Designing a minibinder against a MarR family regulator

The starting design is a 77-residue helical minibinder that lies across several helices of its target, a MarR family winged helix-turn-helix transcriptional regulator from Limnobacter.

Target sequence: MTNKDFLALDNQLCFSLYATSLAITQLYKPMLEPLNLTYPQYLVMMILWESDGVSLNHIAGLLGQQPGAITPVIKRLAEQGYLNKSRCETDERQLQICLTDEGRALKDKAYDINNCIVKQCGVERANLMRLKTELDDIRRRIVAGE

Starting binder: GLSPEEQLKIMKEKYEKYKNSFQYGQPAEFFLKMAEKNIKKDSKVFAMAIQELQLIFQYAEEDDKLEKKFAKKAKSQ

Computed backbone of the complex, before any changes:
């Protein structure tokens, strides 16, 4: 096999996944701007809307990111008044990230964003769910095989 | 036109700015390594990697501007 063979299907799939993710992210920008949120900030808010009062390490783990990449996002959200940081009594080195009333109130507006994104993708909802299931399975197999 | 080596140097410089970026650090690292590996081996793959790095850094710069704008609004209330 030559060096050209590393452009096989596996490399093309990875590129396709990356390009699709980036394109979908760009769909969010005009809808997030009235909320004064960037996409990474929105992802953090989605996590907190589901599970308030979690650590920075927990958020980073869910996003597949290093904690250092998440710290500035949390700082900006706190500056915007959407969350607070506090130390956990059982581990004073761990910060708990908690929503403010303003941060909780944004959740209803997130409902509208998700509906718009699904419509703009131009793919039937059932096909999107099947694709998500297949991608989750691939990721789970890769993580387990390490 | 810039030479492949000059293009790669510019991408490495931008990468240093954004390597710890939440959304862009990991994909930029991926394509930077692809460009380095292929600069003399496969000019088509190299060009593709450079194009993706340019797009990644364009979006990262746009997000920096928005984040600064939002932070400024929040402080002025």
């Amino acid at each position: 096999m030559t060096n050209k063979d590393f452009l096989a299907l596996d490399n093309q799939l990875c590129f396709s996944l990356y390009a699709t993710s980036l394109a979908i992210t760009q769909l969010y920008k005009p809808m997030l701007e009235p909320l004064n949120l960037t996409y990474p900030q929105y992802l953090v808010m989605m996590i907190l809307w589901e599970s308030d009062g979690v650590s920075l390490n927990h958020i980073a783990g869910l996003l597949g990111q290093q904690p250092g990449a998440i710290t500035p996002v949390i700082k900006r959200l706190a500056e915007q008044g959407y969350l607070n940081k506090s130390r956990c009594e059982t581990d004073e080195r761990q910060l708990q990230i908690c929503l403010t009333d303003e941060g909780r109130a944004l959740k209803d507006k997130a409902y509208d964003i998700n509906n718009c994104i699904v419509k703009q993708c131009g793919v039937e909802r059932a096909n999107l769910m099947r694709l998500k299931t297949e991608l989750d399975d691939i990721r789970r197999r890769i993580v387990a095989g390490e | 036109g810039l030479s492949p080596e000059e293009q790669l140097k510019i991408m490495k410089e931008k990468y240093e700015k954004y390597k710890n970026s939440f959304q862009y650090g990991q994909p930029a690292e991926f394509f930077l390594k692809m460009a380095e590996k292929n600069i003399k081996k496969d000019s088509k793959v190299f060009a593709m990697a450079i194009q993706e790095l340019q797009l990644i850094f364009q979006y990262a710069e746009e997000d920096d501007k928005l984040e600064k704008k939002f932070a400024k609004k929040a402080k002025s209330q």

A binder loop sets F22 against target P40, L43, L63, Q65 and I70. The binder's second helix covers target C14, F15 and Y18, while its long third helix runs from target F15 past L22 and K29 to R76 and Q80.

All structures and binding effects here are predictions from modelled interfaces, not measurements. Each candidate carries mutations in the binder and is compared with the baseline, the best design so far.

We begin with Q23V, which replaces a loop glutamine that hydrogen-bonds to target T25. The variant is predicted to gain affinity and becomes the baseline. Valine rests against target Y39 and P40, and binder Y24, F30 and M48 pick up contacts, although I56 leaves target Y18 and K69 loses a salt bridge. Nonpolar packing seems worth more here than the hydrogen bond.

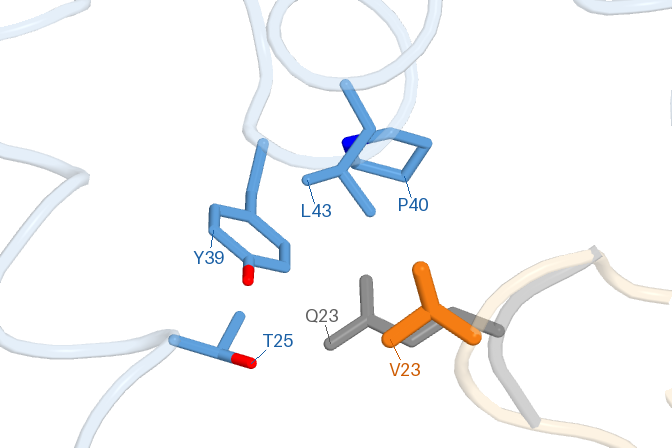
Q23V near target T25, Y39, P40 and L43, with the old side chain gray, the new one orange and target residues blue. Each close-up shows one of several predicted models, with close polar atoms joined by dashes; the text goes by what most predictions agree on, which may be fewer bonds.

F30L alters a ring in the second helix that touches target C14, F15 and Y18. Introducing it decreases predicted affinity, so F30 stays. Leucine still reaches target C14 and Y18 but not F15, suggesting that this aromatic patch needs a broader side chain.

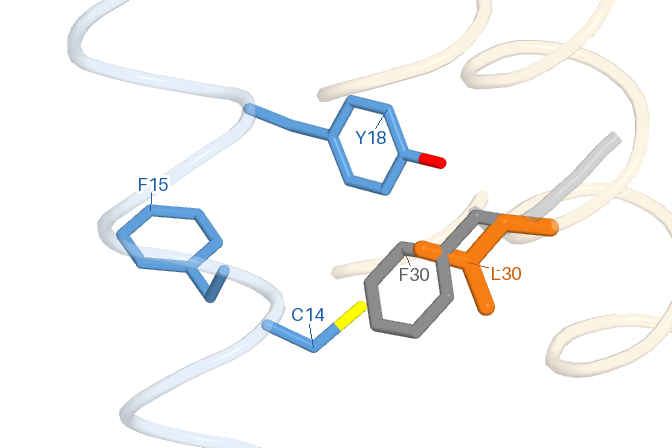
F30L beside target C14, F15 and Y18.

In the third helix, E67 hydrogen-bonds to target T38, touches Q41 and forms a salt bridge with R76. Here is what E67K does: it lowers predicted affinity sharply, and it is discarded. No reliable bound arrangement emerges. A likely cause is that lysine brings a positive charge up to the target's arginine.

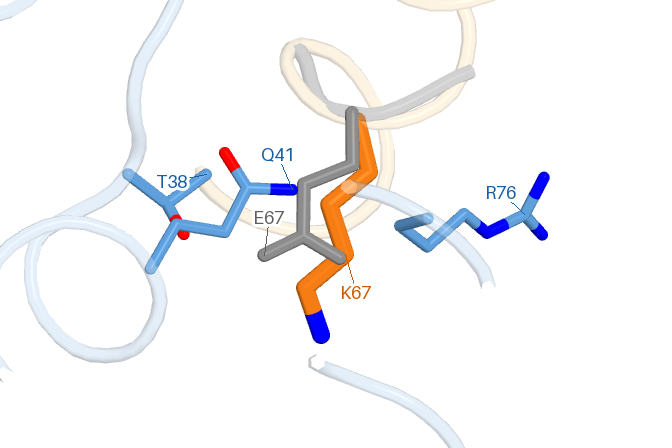
E67K with target T38, Q41 and R76.

M48R/E67D changes a methionine lying against target F15 and shortens that same glutamate. The predicted verdict is an equivalent binder, and the baseline stands. Arginine still contacts target F15, while aspartate keeps the salt bridge to R76 and hydrogen-bonds to Q41 instead of T38. Retaining these partners may explain the tolerance, though the separate effects of the mutations are unknown.

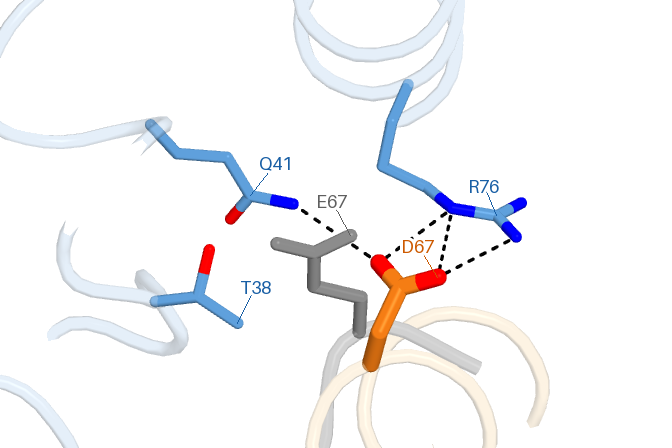
E67D with target T38, Q41 and R76.

Consider E67H, which puts an imidazole in place of the carboxylate facing target T38, Q41 and R76. Predicted affinity is essentially neither raised nor lowered, and glutamate is retained. Histidine leans on target R76 and hydrogen-bonds to E79. A negative charge is apparently dispensable when a mostly neutral, polar side chain finds other partners.

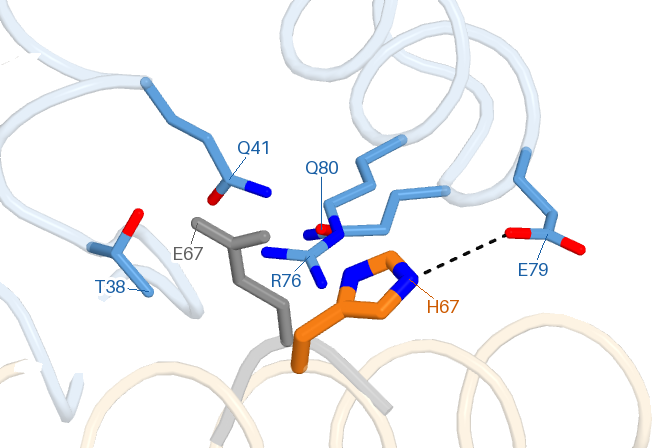
E67H among target T38, Q41, R76, E79 and Q80.

E67R replaces the acidic partner of target R76 with another arginine. This variant is predicted to engage the target far less strongly than the baseline and is dropped. Its placement on the target is uncertain, but the parallel with lysine supports repulsion between like charges.

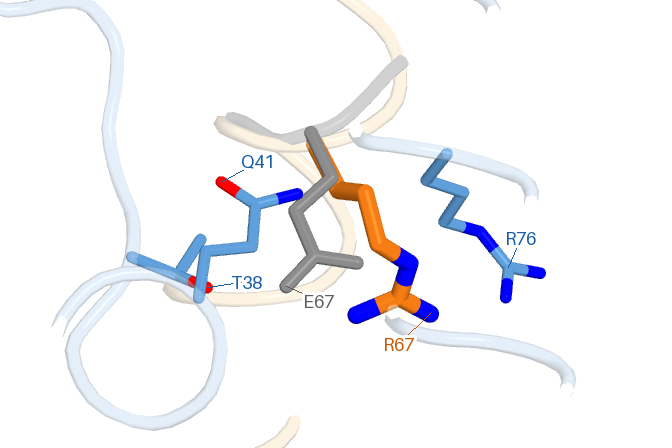
E67R with target T38, Q41 and R76.

P27L/F70G changes a proline touching target Y18 and a phenylalanine spread over target E33, N36, L37 and Q80. The variant is predicted to lose a great deal of affinity, and neither mutation is kept. There is no dependable complex to inspect. Glycine removes packing surface and tends to destabilize helices, while leucine could disturb the start of the second helix, so either might be responsible.

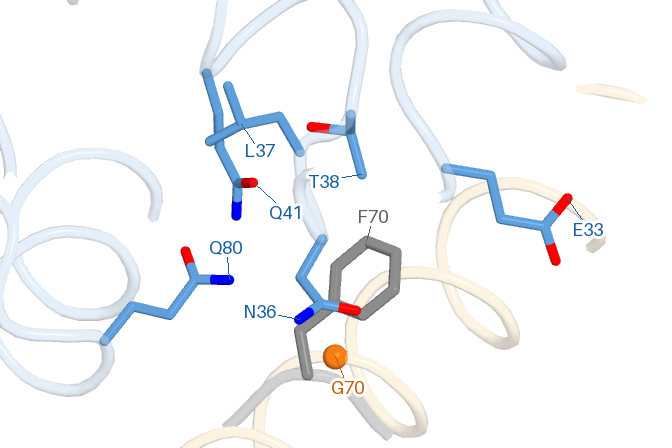
F70G near target E33, N36, L37, T38, Q41 and Q80.

F30N puts a small amide where the ring meets target C14, F15 and Y18. Introducing it decreases predicted affinity, and the baseline is unchanged. Asparagine hydrogen-bonds to target Y18 but gives up the ring's packing. As with leucine, the probable problem is incomplete coverage of the patch.

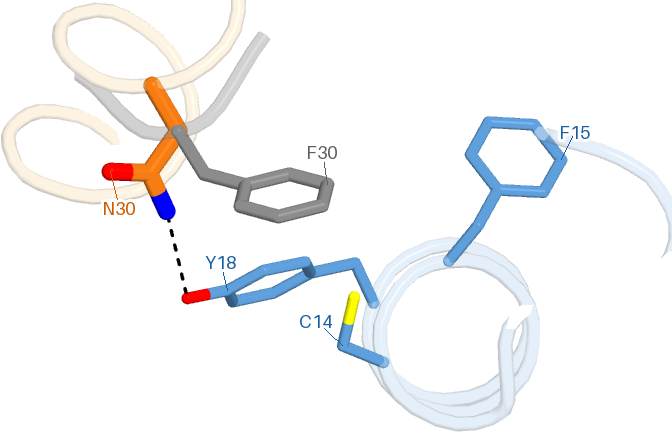
F30N beside target C14, F15 and Y18.

Binder F22 sits in a largely nonpolar pocket, touching target P40, L43, L63, Q65, A69, I70 and V73. Here is what F22K does: it lowers predicted affinity greatly, so it is set aside. The modelling finds no convincing way to dock the variant, plausibly because burying a charge in such surroundings is costly.

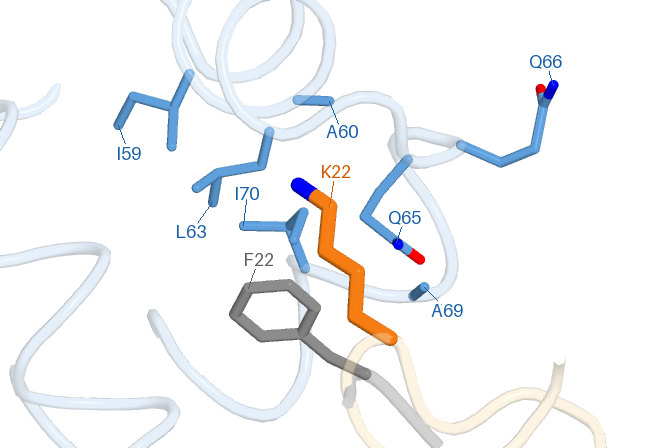
F22K, laid onto the earlier design's pose, near target L63, Q65, A69 and I70.

E67Y exchanges the glutamate beside target T38, Q41 and R76 for a large aromatic residue. The predicted verdict is an impaired binder, and E67 remains. Without a trustworthy pose the cause is unclear. Since histidine is tolerated, tyrosine's greater bulk is a more plausible explanation than loss of charge alone.

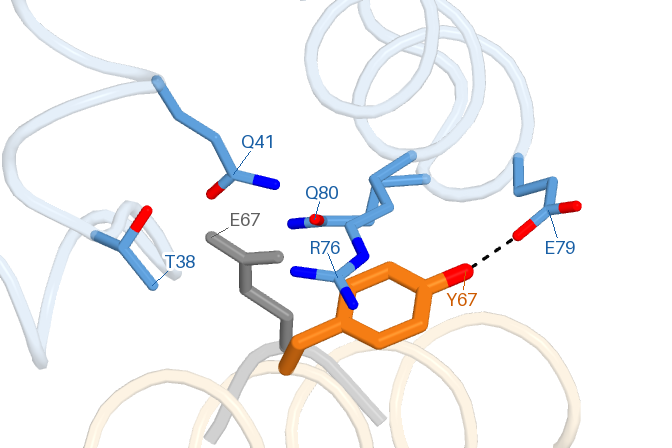
E67Y among target T38, Q41, R76, E79 and Q80.

Consider A49L/F70Q, which changes an alanine with no consistent target contact and the phenylalanine over target E33, N36, L37 and Q80. Predicted affinity is raised, and both mutations enter the baseline. Leucine reaches target F15. Glutamine hydrogen-bonds to target Q41, Q80 and the backbone of N36, and lies against R76. Elsewhere, binder M34 meets target F6, while E67 lets go of target T38 and Q41. Added nonpolar burial and new hydrogen bonds could each help, and this candidate cannot separate them.

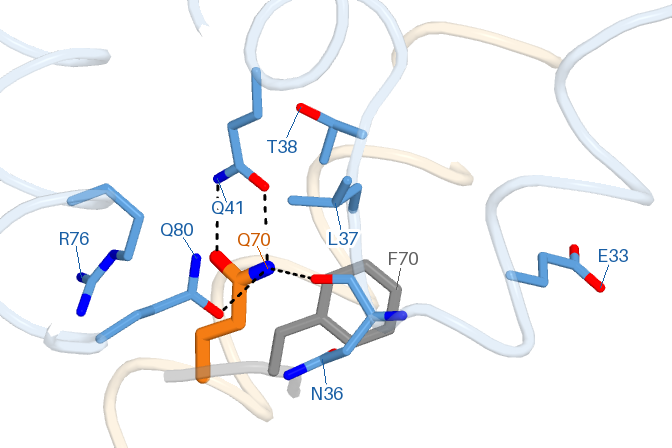
F70Q among target E33, N36, L37, T38, Q41, R76 and Q80.

Y59L replaces a tyrosine that contacts target L22, T25, Q26 and K29, with a hydrogen bond to Q26. The variant is predicted to engage the target more strongly and becomes the baseline. Leucine keeps target T25, Q26 and K29 but gives up L22 and the hydrogen bond, while the binder's own Q26 now touches target Y18. These contacts do not readily explain the gain, though a smaller residue may let the helices settle together better.

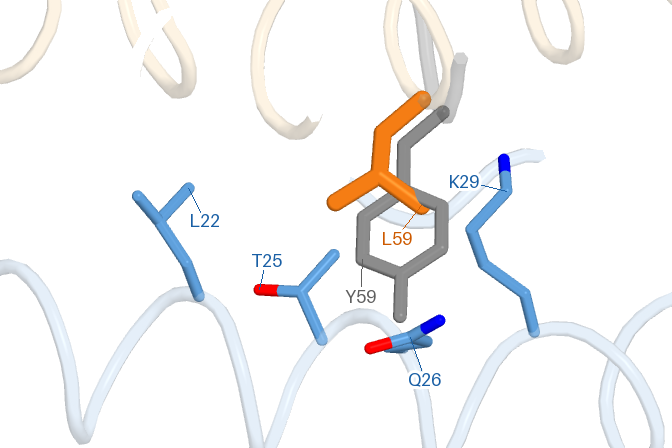
Y59L beside target L22, T25, Q26 and K29.

L59D/D63E changes that leucine, over target T25, Q26 and K29, along with an aspartate that salt-bridges to target K29 and touches T38. The variant is predicted to lose much of its affinity and is not carried forward. D59 hydrogen-bonds to target Q26 and, through backbone, to K29. E63 lies against target T38 and P40 without the salt bridge. Lost nonpolar packing and lost charge pairing may both contribute, and extra acidity near a lysine does not appear to compensate.

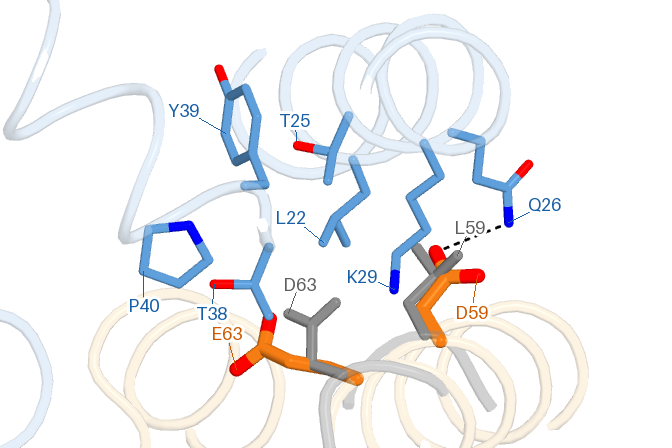
L59D/D63E near target L22, T25, Q26, K29, T38 and P40.

I56A trims an isoleucine that rests on target L22. Introducing it decreases predicted affinity steeply, so I56 stays. No well-defined complex results. Alanine may leave a cavity at the interface or weaken the binder's own core, a reminder that a modest contact can belong to an important residue.

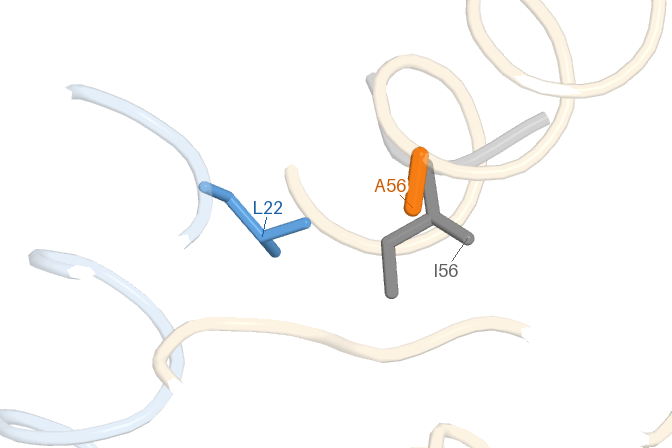
I56A, laid onto the earlier design's pose, beside target L22.

Binder V45 touches target F6. Here is what V45I does: it leaves predicted affinity about the same, and valine is retained. Isoleucine meets the same ring, and its extra carbon seems to find nothing useful to fill.

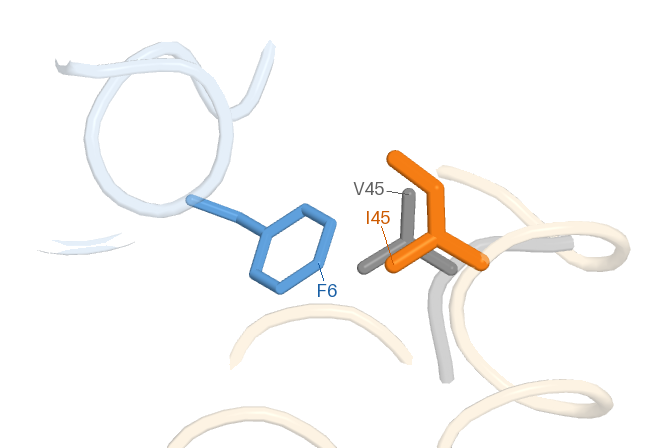
V45I beside target F6.

F22P replaces the ring that contacts target P40, L43, L63, Q65 and I70, at a position whose backbone also hydrogen-bonds to Q65. The predicted verdict is an equivalent binder, leaving the baseline in place. Proline loses target L43 and L63 but keeps P40, I70 and the Q65 interactions. Unlike lysine it brings no charge into the pocket, and its rigidity may offset the lost surface.

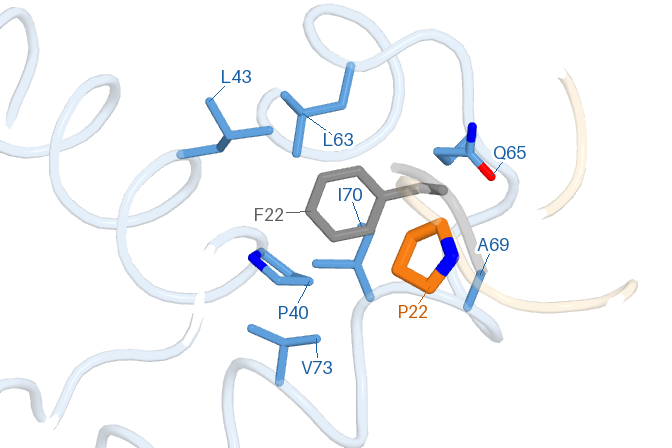
F22P among target P40, L43, L63, Q65, A69, I70 and V73.

Consider V45I/Q70F, which enlarges the valine on target F6 and restores phenylalanine where glutamine hydrogen-bonds to target N36, Q41 and Q80. Predicted affinity is neither appreciably raised nor lowered, and neither mutation is adopted. Isoleucine stays on target F6, and the ring returns to E33, N36, L37 and Q80. Because V45I alone makes little difference, packing and hydrogen bonding look interchangeable at position 70. This points to A49L as the likelier source of the earlier joint gain, although it is never tested alone.

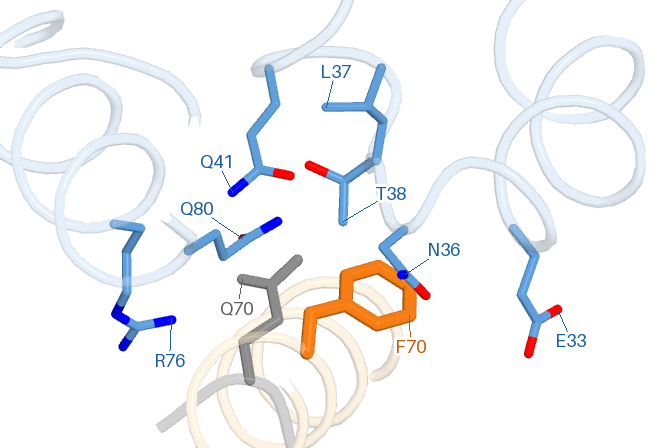
Q70F among target E33, N36, L37, T38, Q41, R76 and Q80.

The best design overall carries Q23V/A49L/Y59L/F70Q. It has a confidently modelled interface and is predicted to bind far better than the start.

Final binder: GLSPEEQLKIMKEKYEKYKNSFVYGQPAEFFLKMAEKNIKKDSKVFAMLIQELQLIFQLAEEDDKLEKKQAKKAKSQ

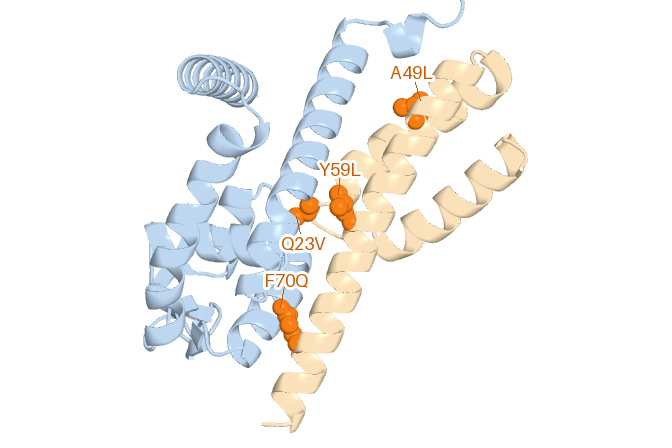
The final complex, with the target pale blue, the binder pale orange and side chains that differ from the start as orange spheres.

The predictions favor nonpolar coverage of the target surface formed by F6, F15, Y18 and L22. On the binder, that means phenylalanine rather than leucine or asparagine at 30, isoleucine rather than alanine at 56, probably leucine at 49, and valine or isoleucine at 45. Leucine is preferred to tyrosine at 59. In the loop, valine at 23 suits target Y39 and P40, and the neighboring pocket accepts phenylalanine or proline at 22 but not lysine.

Along the more polar stretch of the target, the predictions favor keeping binder D63 paired with target K29 and avoiding the combination L59D/D63E. Binder position 67, near target R76, accepts glutamate, histidine and apparently aspartate, while lysine, arginine and tyrosine are disfavored. Position 70 can offer either glutamine's hydrogen bonds or phenylalanine's packing, but glycine there, at least together with P27L, is best avoided.